# A two-helix minibinder against the CipC-like antibiotic response protein

The starting design was a 63-residue minibinder that laid both of its helices against a largely helical surface of the CipC-like antibiotic response protein. All structures and binding outcomes described here came from a predictive model, not from measurement.

Target sequence: MGWFDSNEDNYKRVYENDQFDEHKASLGHEVLAGGAAFAGFKAFEDHQRSEGKPVSHQFAKELLAGFAGAEVDRLAETKGEDWFDREKTKRHAERQAEQMYDEHYVNNQGADQYDPNQYGRPEHFERRDFDQRRW

Starting binder sequence: MTEEEFLKEMRSFMKFSDKVFKKLDELAEESGENDPKIKKIRKLFRKLIEFKFEVFLEKAKEV

In silico complex, binder last:
Amino acid sequence: MGWFDSNEDNYKRVYENDQFDEHKASLGHEVLAGGAAFAGFKAFEDHQRSEGKPVSHQFAKELLAGFAGAEVDRLAETKGEDWFDREKTKRHAERQAEQMYDEHYVNNQGADQYDPNQYGRPEHFERRDFDQRRW
Amino acid sequence: MTEEEFLKEMRSFMKFSDKVFKKLDELAEESGENDPKIKKIRKLFRKLIEFKFEVFLEKAKEV
Repeated sequence: MGWFDSNEDNYKRVYENDQFDEHKASLGHEVLAGGAAFAGFKAFEDHQRSEGKPVSHQFAKELLAGFAGAEVDRLAETKGEDWFDREKTKRHAERQAEQMYDEHYVNNQGADQYDPNQYGRPEHFERRDFDQRRW
Repeated sequence: MTEEEFLKEMRSFMKFSDKVFKKLDELAEESGENDPKIKKIRKLFRKLIEFKFEVFLEKAKEV
């Protein structure tokens, strides 16, 4: 089981669930964090690949953590903040996004740096669903 | 700006943001979780964070 597959499922449970408001209190912080991490990773890929230049893994991961944290903040704004621990969920989302980054670019691709000209984005993002988040 | 300068600024901001939310959580624990003044401040600060992140995205283009 990979981080991308697990968090794609979490993303669907959080972002593509018509009954989310009825079930949100039963979702754990890991599910919320995983969904936010997946969404944040997608936004990171869309943004960073439009720039087209190589950057270090450290730079890429820090920016990715920013995107993941921003997604948790967006959930708090759009779905309310009374039902989950925002700080805990942000920390988990940032960590999971970094794990997803390592899975794809470091472990599977063997990359020495983030280079959109050498390495393709994770296959999970080929549908281009980014516009639905208004980024 | 250099990559190292960007990373330092972004990391600093994220740590500061976490401190502010931690302080707001402590205040809410003392005055009640539904204190409307604390809720309003959280909302305003969240909007400020979103704006600052957009500034970071623009700066990232120049690294």

One end of the interface was mostly hydrophobic. The binder's Phe6, Leu7 and Met10 on helix 1, with Phe53 and Leu57 on helix 2, covered a patch around target Phe59, Leu63, Gly66 and Phe67. The other end was charged. There, binder Asp18 paired with target Arg91, and binder Arg46 paired with target Glu81 while lying close to target Arg86.

## The hydrophobic patch and its surroundings

Trial 1 changed binder phenylalanine 6 to tyrosine and gave a poorer predicted binder. The original ring rested on target Phe59, whereas the variant could not be placed with confidence. Tyrosine adds only a hydroxyl, so the likely problem was the cost of burying a polar group against a greasy surface.

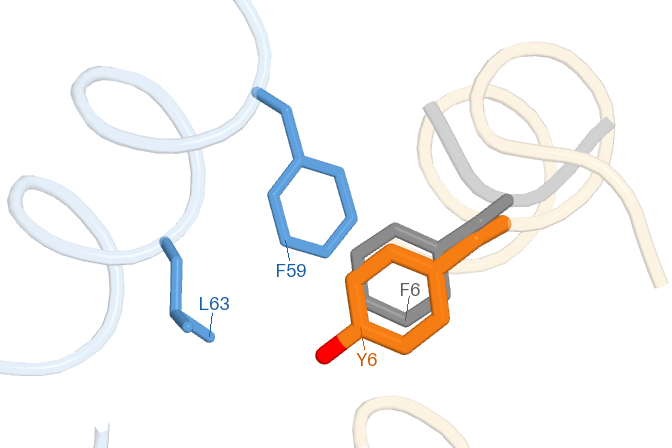
Phenylalanine 6 to tyrosine near target Phe59 and Leu63, with the old side chain in gray, the new one in orange and target residues in blue. Each close-up shows one of several predicted models, with close polar atoms joined by dashes; the discussion ignores those that don't recur across predictions.

In trial 2, lysine 22 to alanine and lysine 47 to glutamate left predicted binding about the same. Position 22 on helix 1 made no lasting contact in either form. On helix 2, Lys47 had only grazed target Glu77, and the glutamate put a like charge beside it, apparently too peripherally to matter much.

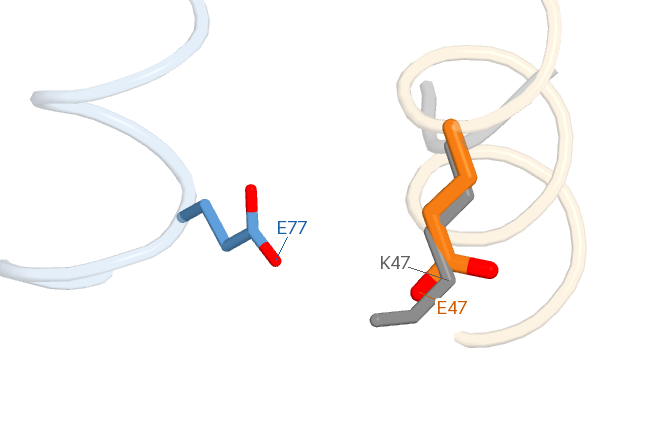
Lysine 47 to glutamate beside target Glu77.

Trial 3 combined methionine 10 to threonine with arginine 11 to threonine, and the design was less likely to bind, by the model. Binder Met10 had lain against target Glu62 and Leu63, while its neighbor Arg11 brushed target Gln58 and Glu62. No reliable pose emerged for the variant. Threonine is short and a weak helix former, so either substitution could have been responsible.

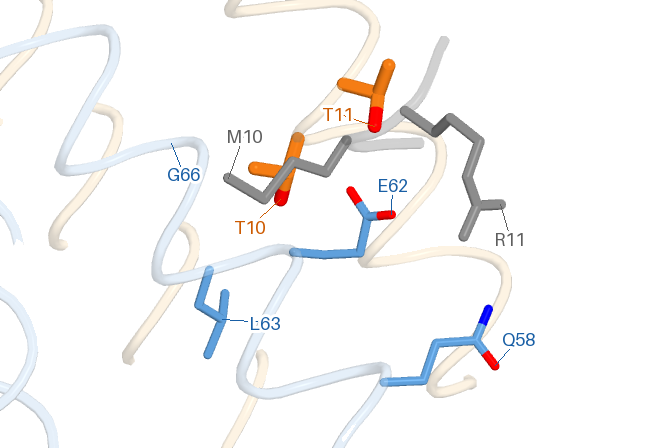
Methionine 10 and arginine 11 to threonine, with target Gln58, Glu62, Leu63 and Gly66.

Leucine 7 to phenylalanine and phenylalanine 21 to threonine, in trial 4, were together computed to be unfavorable. Binder Leu7 had fitted against target Gln58, Phe59 and Glu62, and binder Phe21 against target Arg86. The variant's placement was uncertain, leaving crowding at position 7 and lost packing at 21 as possible explanations.

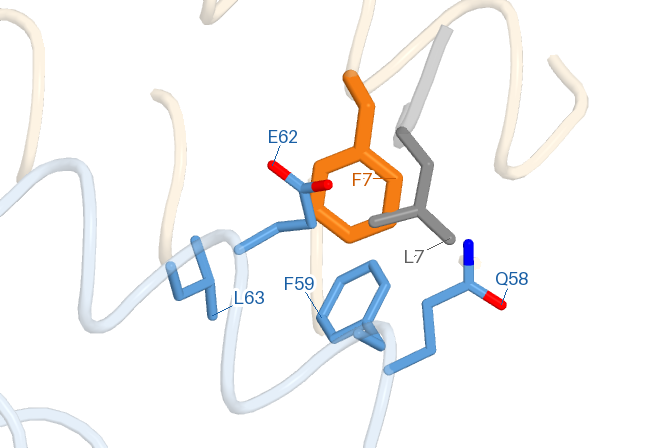
Leucine 7 to phenylalanine among target Gln58, Phe59, Glu62 and Leu63.

Trial 5 changed methionine 14 to arginine and glutamate 33 to lysine, producing a better predicted binder. Midway along helix 1, the methionine had hardly reached target Glu62, Ala65 and Glu94, but the long, positive arginine formed salt bridges with both glutamates. Position 33, in the binder's loop, had no persistent contact before or after. Arg14 was thus the likelier cause, though it was not tested alone. Both substitutions were carried into the incumbent, the best design so far.

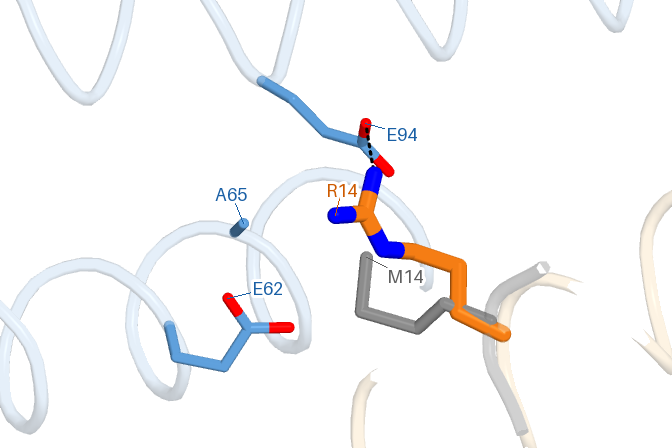
Methionine 14 to arginine, with target Glu62, Ala65 and Glu94.

Trial 6, leucine 57 to lysine on helix 2, was computed to be neutral. Both side chains lay against target His47 and Phe67, which suggested that lysine's hydrocarbon stem could stand in for leucine. The incumbent kept its leucine.

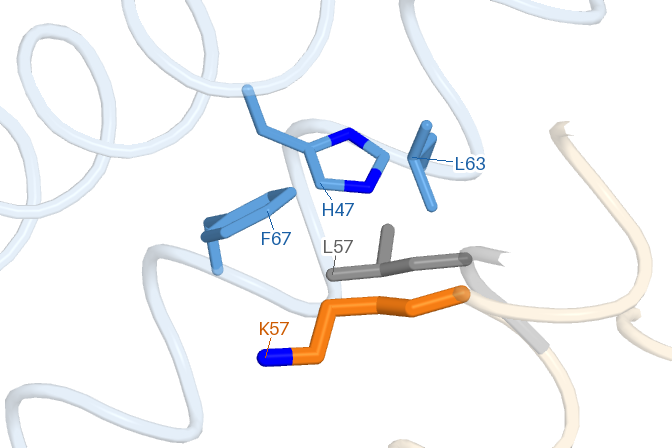
Leucine 57 to lysine near target His47, Leu63 and Phe67.

## The charged end

With lysine 22 to arginine and arginine 46 to phenylalanine, the design in trial 7 was more likely to bind, by the model. Binder Arg22 made a salt bridge to target Glu87, where the lysine had held no partner. On helix 2, Phe46 gave up the bridge to target Glu81 and spread across target Asp73, Arg74 and Glu77, removing a positive charge from beside target Arg86. Charged side chains have carbon stems that a ring can cover. Binder Asp18 also gained a bridge to target Lys90. Either substitution may have contributed, and both were kept.

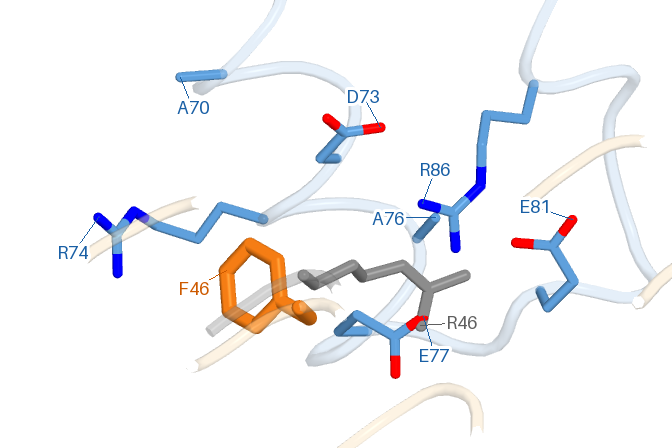
Arginine 46 to phenylalanine among target Asp73, Arg74, Glu77, Glu81 and Arg86.

Trial 8 took phenylalanine 6 to isoleucine and phenylalanine 46 to lysine, and the result was a poorer predicted binder. The isoleucine still met target Phe59 but no longer reached Leu63, as the incumbent's ring did. The lysine traded the other ring's packing for salt bridges to target Glu81 and Glu87, returning a positive charge to the vicinity of target Arg86. The new bridges apparently did not cover the combined losses.

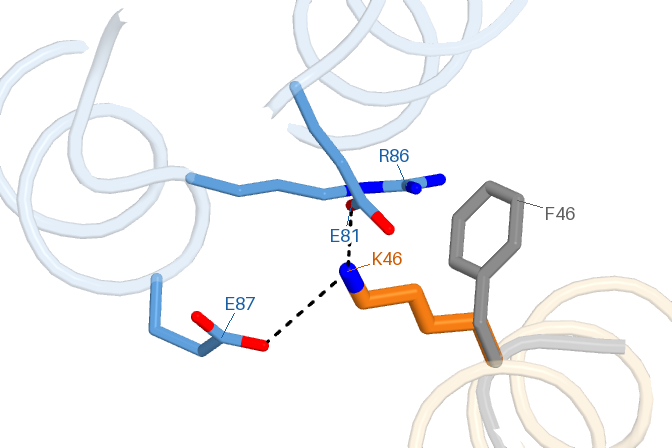
Phenylalanine 46 to lysine, with the old binder laid onto the new pose, near target Glu81, Arg86 and Glu87.

In trial 9, phenylalanine 21 to arginine with aspartate 25 to tyrosine was computed to be unfavorable. The ring at 21 had leaned on target Asp73 and Arg86, whereas the arginine sat close to the target's positive Arg86 and Lys90. Position 25, a turn further along helix 1, engaged the target in neither form, so repulsion at 21 was the more plausible cause.

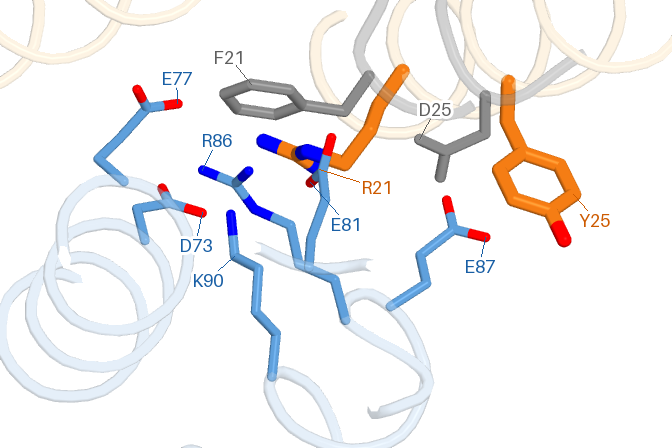
Phenylalanine 21 to arginine and aspartate 25 to tyrosine, with target residues including Asp73, Arg86 and Lys90.

## Along helix 2

Trial 10 changed isoleucine 41 to alanine and alanine 60 to glutamine, and predicted binding was essentially unchanged. Position 41 had no regular target contact either way. Near the helix's end, Gln60 stayed against target Phe59 and added hydrogen bonds to target His47 and Gln48. Losses on helix 1, including the hydrogen bond from binder Glu3 to target Ser56, may have offset these.

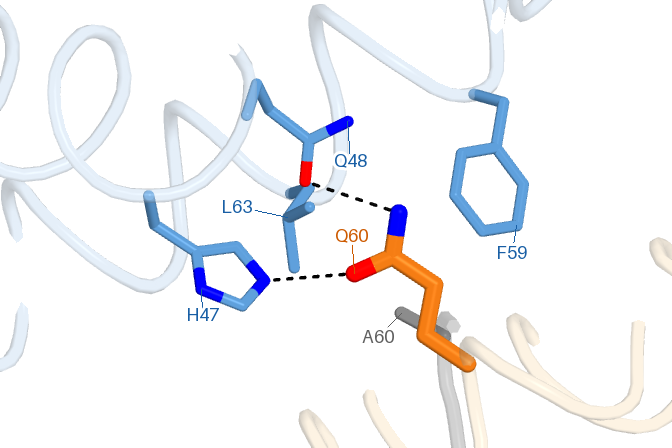
Alanine 60 to glutamine, with target His47, Gln48, Phe59 and Leu63.

After isoleucine 49 to methionine in trial 11, the design was about as likely to bind, by the model. The isoleucine only skimmed target Asp73 and the methionine found no consistent partner, so little seemed at stake. The incumbent remained the design from trial 7.

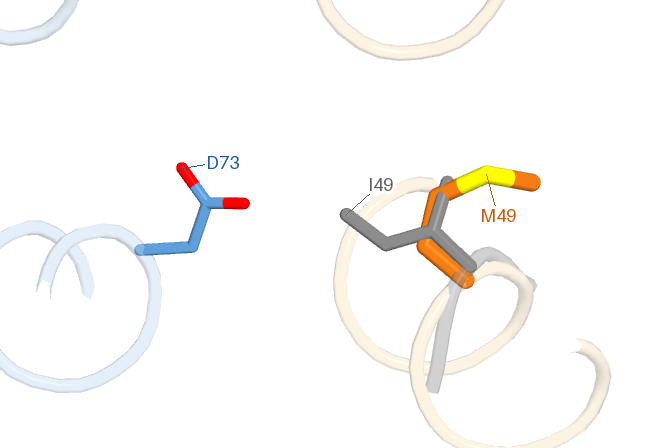
Isoleucine 49 to methionine near target Asp73.

## The central binding face

Trial 12 changed methionine 10 to phenylalanine and gave a far better predicted binder. The methionine had contacted target Glu62 and Leu63, while the ring covered Leu63 and Gly66. Glycine has no side chain and leaves a shallow hollow on a helix, which a flat, rigid ring probably filled well. Binder Arg14 also settled against Gly66, although it lost its bridge to target Glu62, and binder Glu3 gained a hydrogen bond to the backbone of target Ser56. This substitution was made alone, so it earned the credit, and it joined the incumbent.

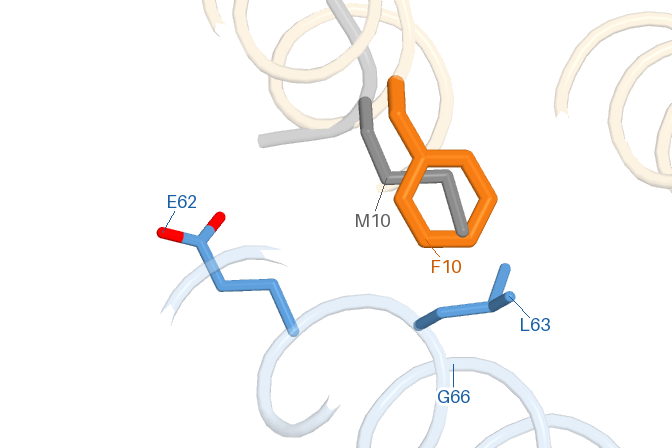
Methionine 10 to phenylalanine, with target Glu62, Leu63 and Gly66.

Trial 13 paired leucine 7 to tyrosine with phenylalanine 46 to lysine and was computed to be strongly unfavorable. The tyrosine retained target Gln58 and Glu62 but lost Phe59. The lysine formed a salt bridge with target Glu77 but let go of Asp73 and Arg74. Both substitutions sacrificed packing, and as in trial 8, the lysine's share of the damage could not be separated.

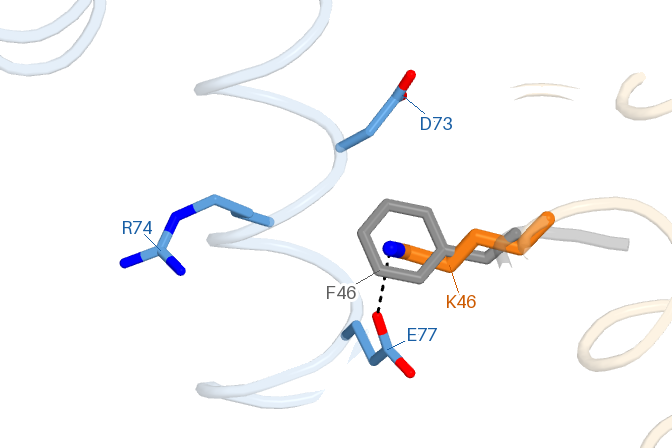
Phenylalanine 46 to lysine beside target Asp73, Arg74 and Glu77.

Phenylalanine 6 to glutamate and glutamate 50 to alanine, in trial 14, made the design much less likely to bind, by the model. Binder Glu6 still touched target Phe59 but lost Leu63. On helix 2, position 50 exchanged a glancing contact with target Arg74 for packing against target Trp135. A carboxylate in the hydrophobic patch was the stronger suspect, consistent with the tyrosine and isoleucine results at position 6.

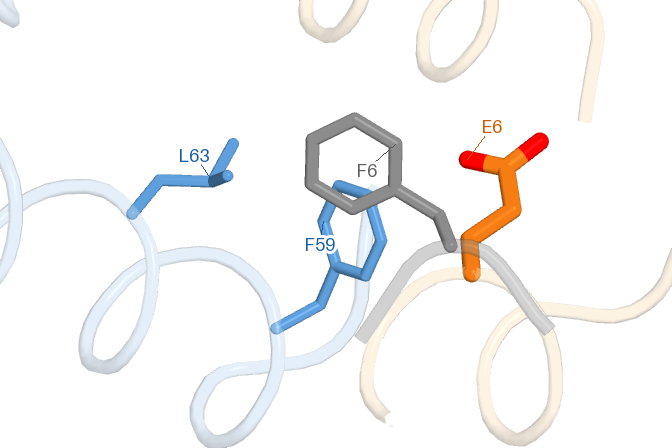
Phenylalanine 6 to glutamate, with target Phe59 and Leu63.

## The rim of the interface

Trial 15 changed glutamate 54 to alanine and glutamate 58 to aspartate, with no appreciable effect on predicted binding. Neither of these helix 2 glutamates had a settled target contact. The alanine just reached target Trp135 and the aspartate remained free, as might be expected outside the binding face.

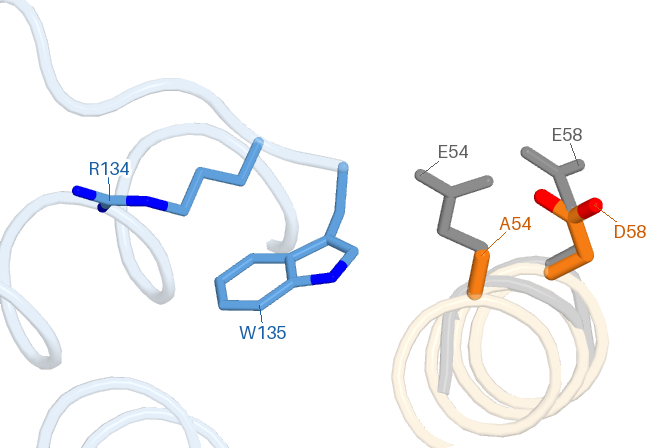
Glutamate 54 to alanine and glutamate 58 to aspartate, with target Arg134 and Trp135.

Alanine 60 to glutamine returned alone in trial 16 and was computed to be neutral. Where the alanine made only light contacts, the glutamine again hydrogen-bonded to target His47 and Gln48 and rested on Phe59, while binder Phe6 slipped off target Leu63. Exposed hydrogen bonds largely replace bonds to water, which may explain why neither trial with this glutamine gained.

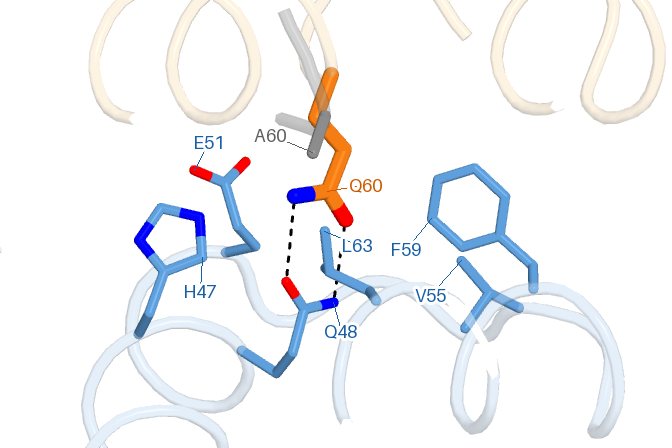
Alanine 60 to glutamine among target His47, Gln48, Glu51 and Phe59.

Trial 17 isolated glutamate 54 to alanine and yielded a comparable predicted binder. Neither side chain held on to the target, and the small contact shifts elsewhere evidently added up to little. The incumbent stayed as it was.

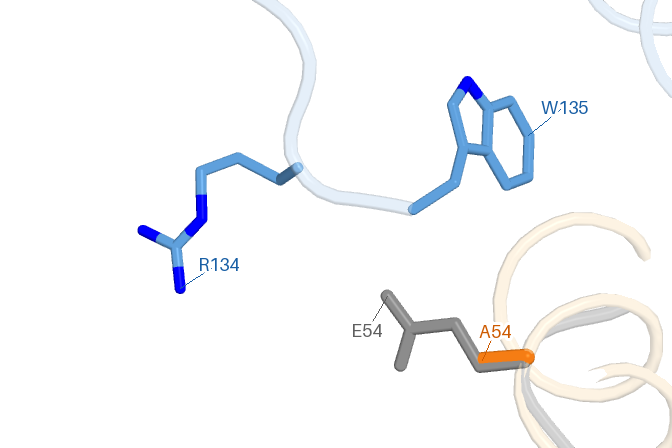
Glutamate 54 to alanine, with target Arg134 and Trp135.

In trial 18, arginine 22 to tyrosine and valine 63 to tryptophan produced a far poorer predicted binder. The tyrosine lay against target Arg86 and Glu87 but could not keep the salt bridge to Glu87. At the binder's C terminus, the tryptophan touched target Phe59, as valine had, and made a backbone hydrogen bond to target Lys53. Elsewhere, binder Phe6 lost target Leu63, and binder Asp18 lost its bridge to target Arg91. Lost charge pairing, added bulk beside the hydrophobic patch, or both could have been responsible.

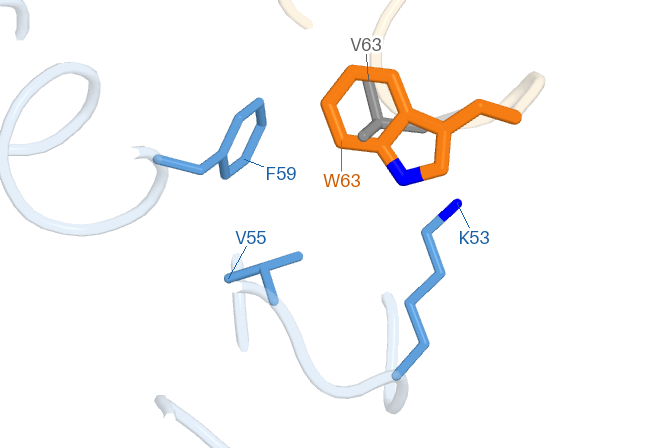
Valine 63 to tryptophan near target Lys53, Val55 and Phe59.

Trial 19 changed phenylalanine 21 to glutamine and lysine 33 to tyrosine, leaving the design about as likely to bind, by the model. The glutamine replaced packing on target Asp73 and Arg86 with a hydrogen bond to target Lys90. In the binder's loop, the tyrosine lay against target Glu81 and Asp82, where the lysine had scarcely reached Asp82. The ring at 21 thus seemed replaceable, although the tyrosine may have compensated. Neither substitution was kept.

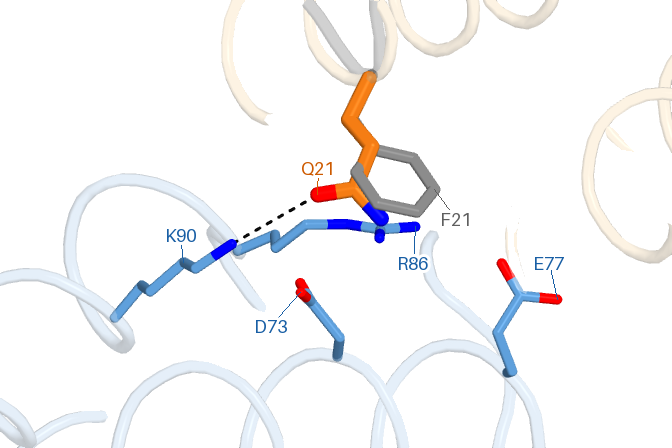
Phenylalanine 21 to glutamine, with target Asp73, Glu77, Arg86 and Lys90.

## The whole interface

The best design overall came from trial 12. It carried methionine 10 to phenylalanine, methionine 14 to arginine, lysine 22 to arginine, glutamate 33 to lysine and arginine 46 to phenylalanine. It was a far better predicted binder than the start, with a confidently modelled interface.

Final binder sequence: MTEEEFLKEFRSFRKFSDKVFRKLDELAEESGKNDPKIKKIRKLFFKLIEFKFEVFLEKAKEV

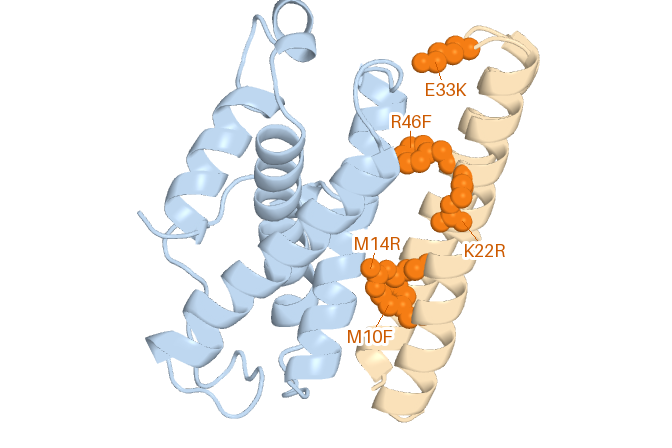
The final complex, with the target in pale blue, the binder in pale orange and the side chains that differ from the start as orange spheres.

The predictions favored close nonpolar coverage of target Phe59, Leu63, Gly66 and Phe67. The clearest evidence was for phenylalanine at binder position 10, over the glycine, and at position 6. Leucine at 7 also seemed worth keeping, though its aromatic replacements were only tried in pairs. Binder Phe53, which was never varied, and Leu57, which tolerated lysine, completed the patch.

Toward the charged end, the predictions favored binder arginines at 14 and 22, facing target Glu94 and Glu87, and phenylalanine at 46 across target Asp73, Arg74 and Glu77, although each arrived with a companion substitution. Binder Asp18, left unchanged, paired with target Lys90 and Arg91.

The features to avoid, by the model, were a polar group at binder position 6 and, less certainly, threonines at 10 and 11, positive charge at 21 or 46, and tyrosine at 22 combined with tryptophan at 63. Substitutions at 49, 54 and 58, and extra hydrogen bonds from position 60, made little predicted difference.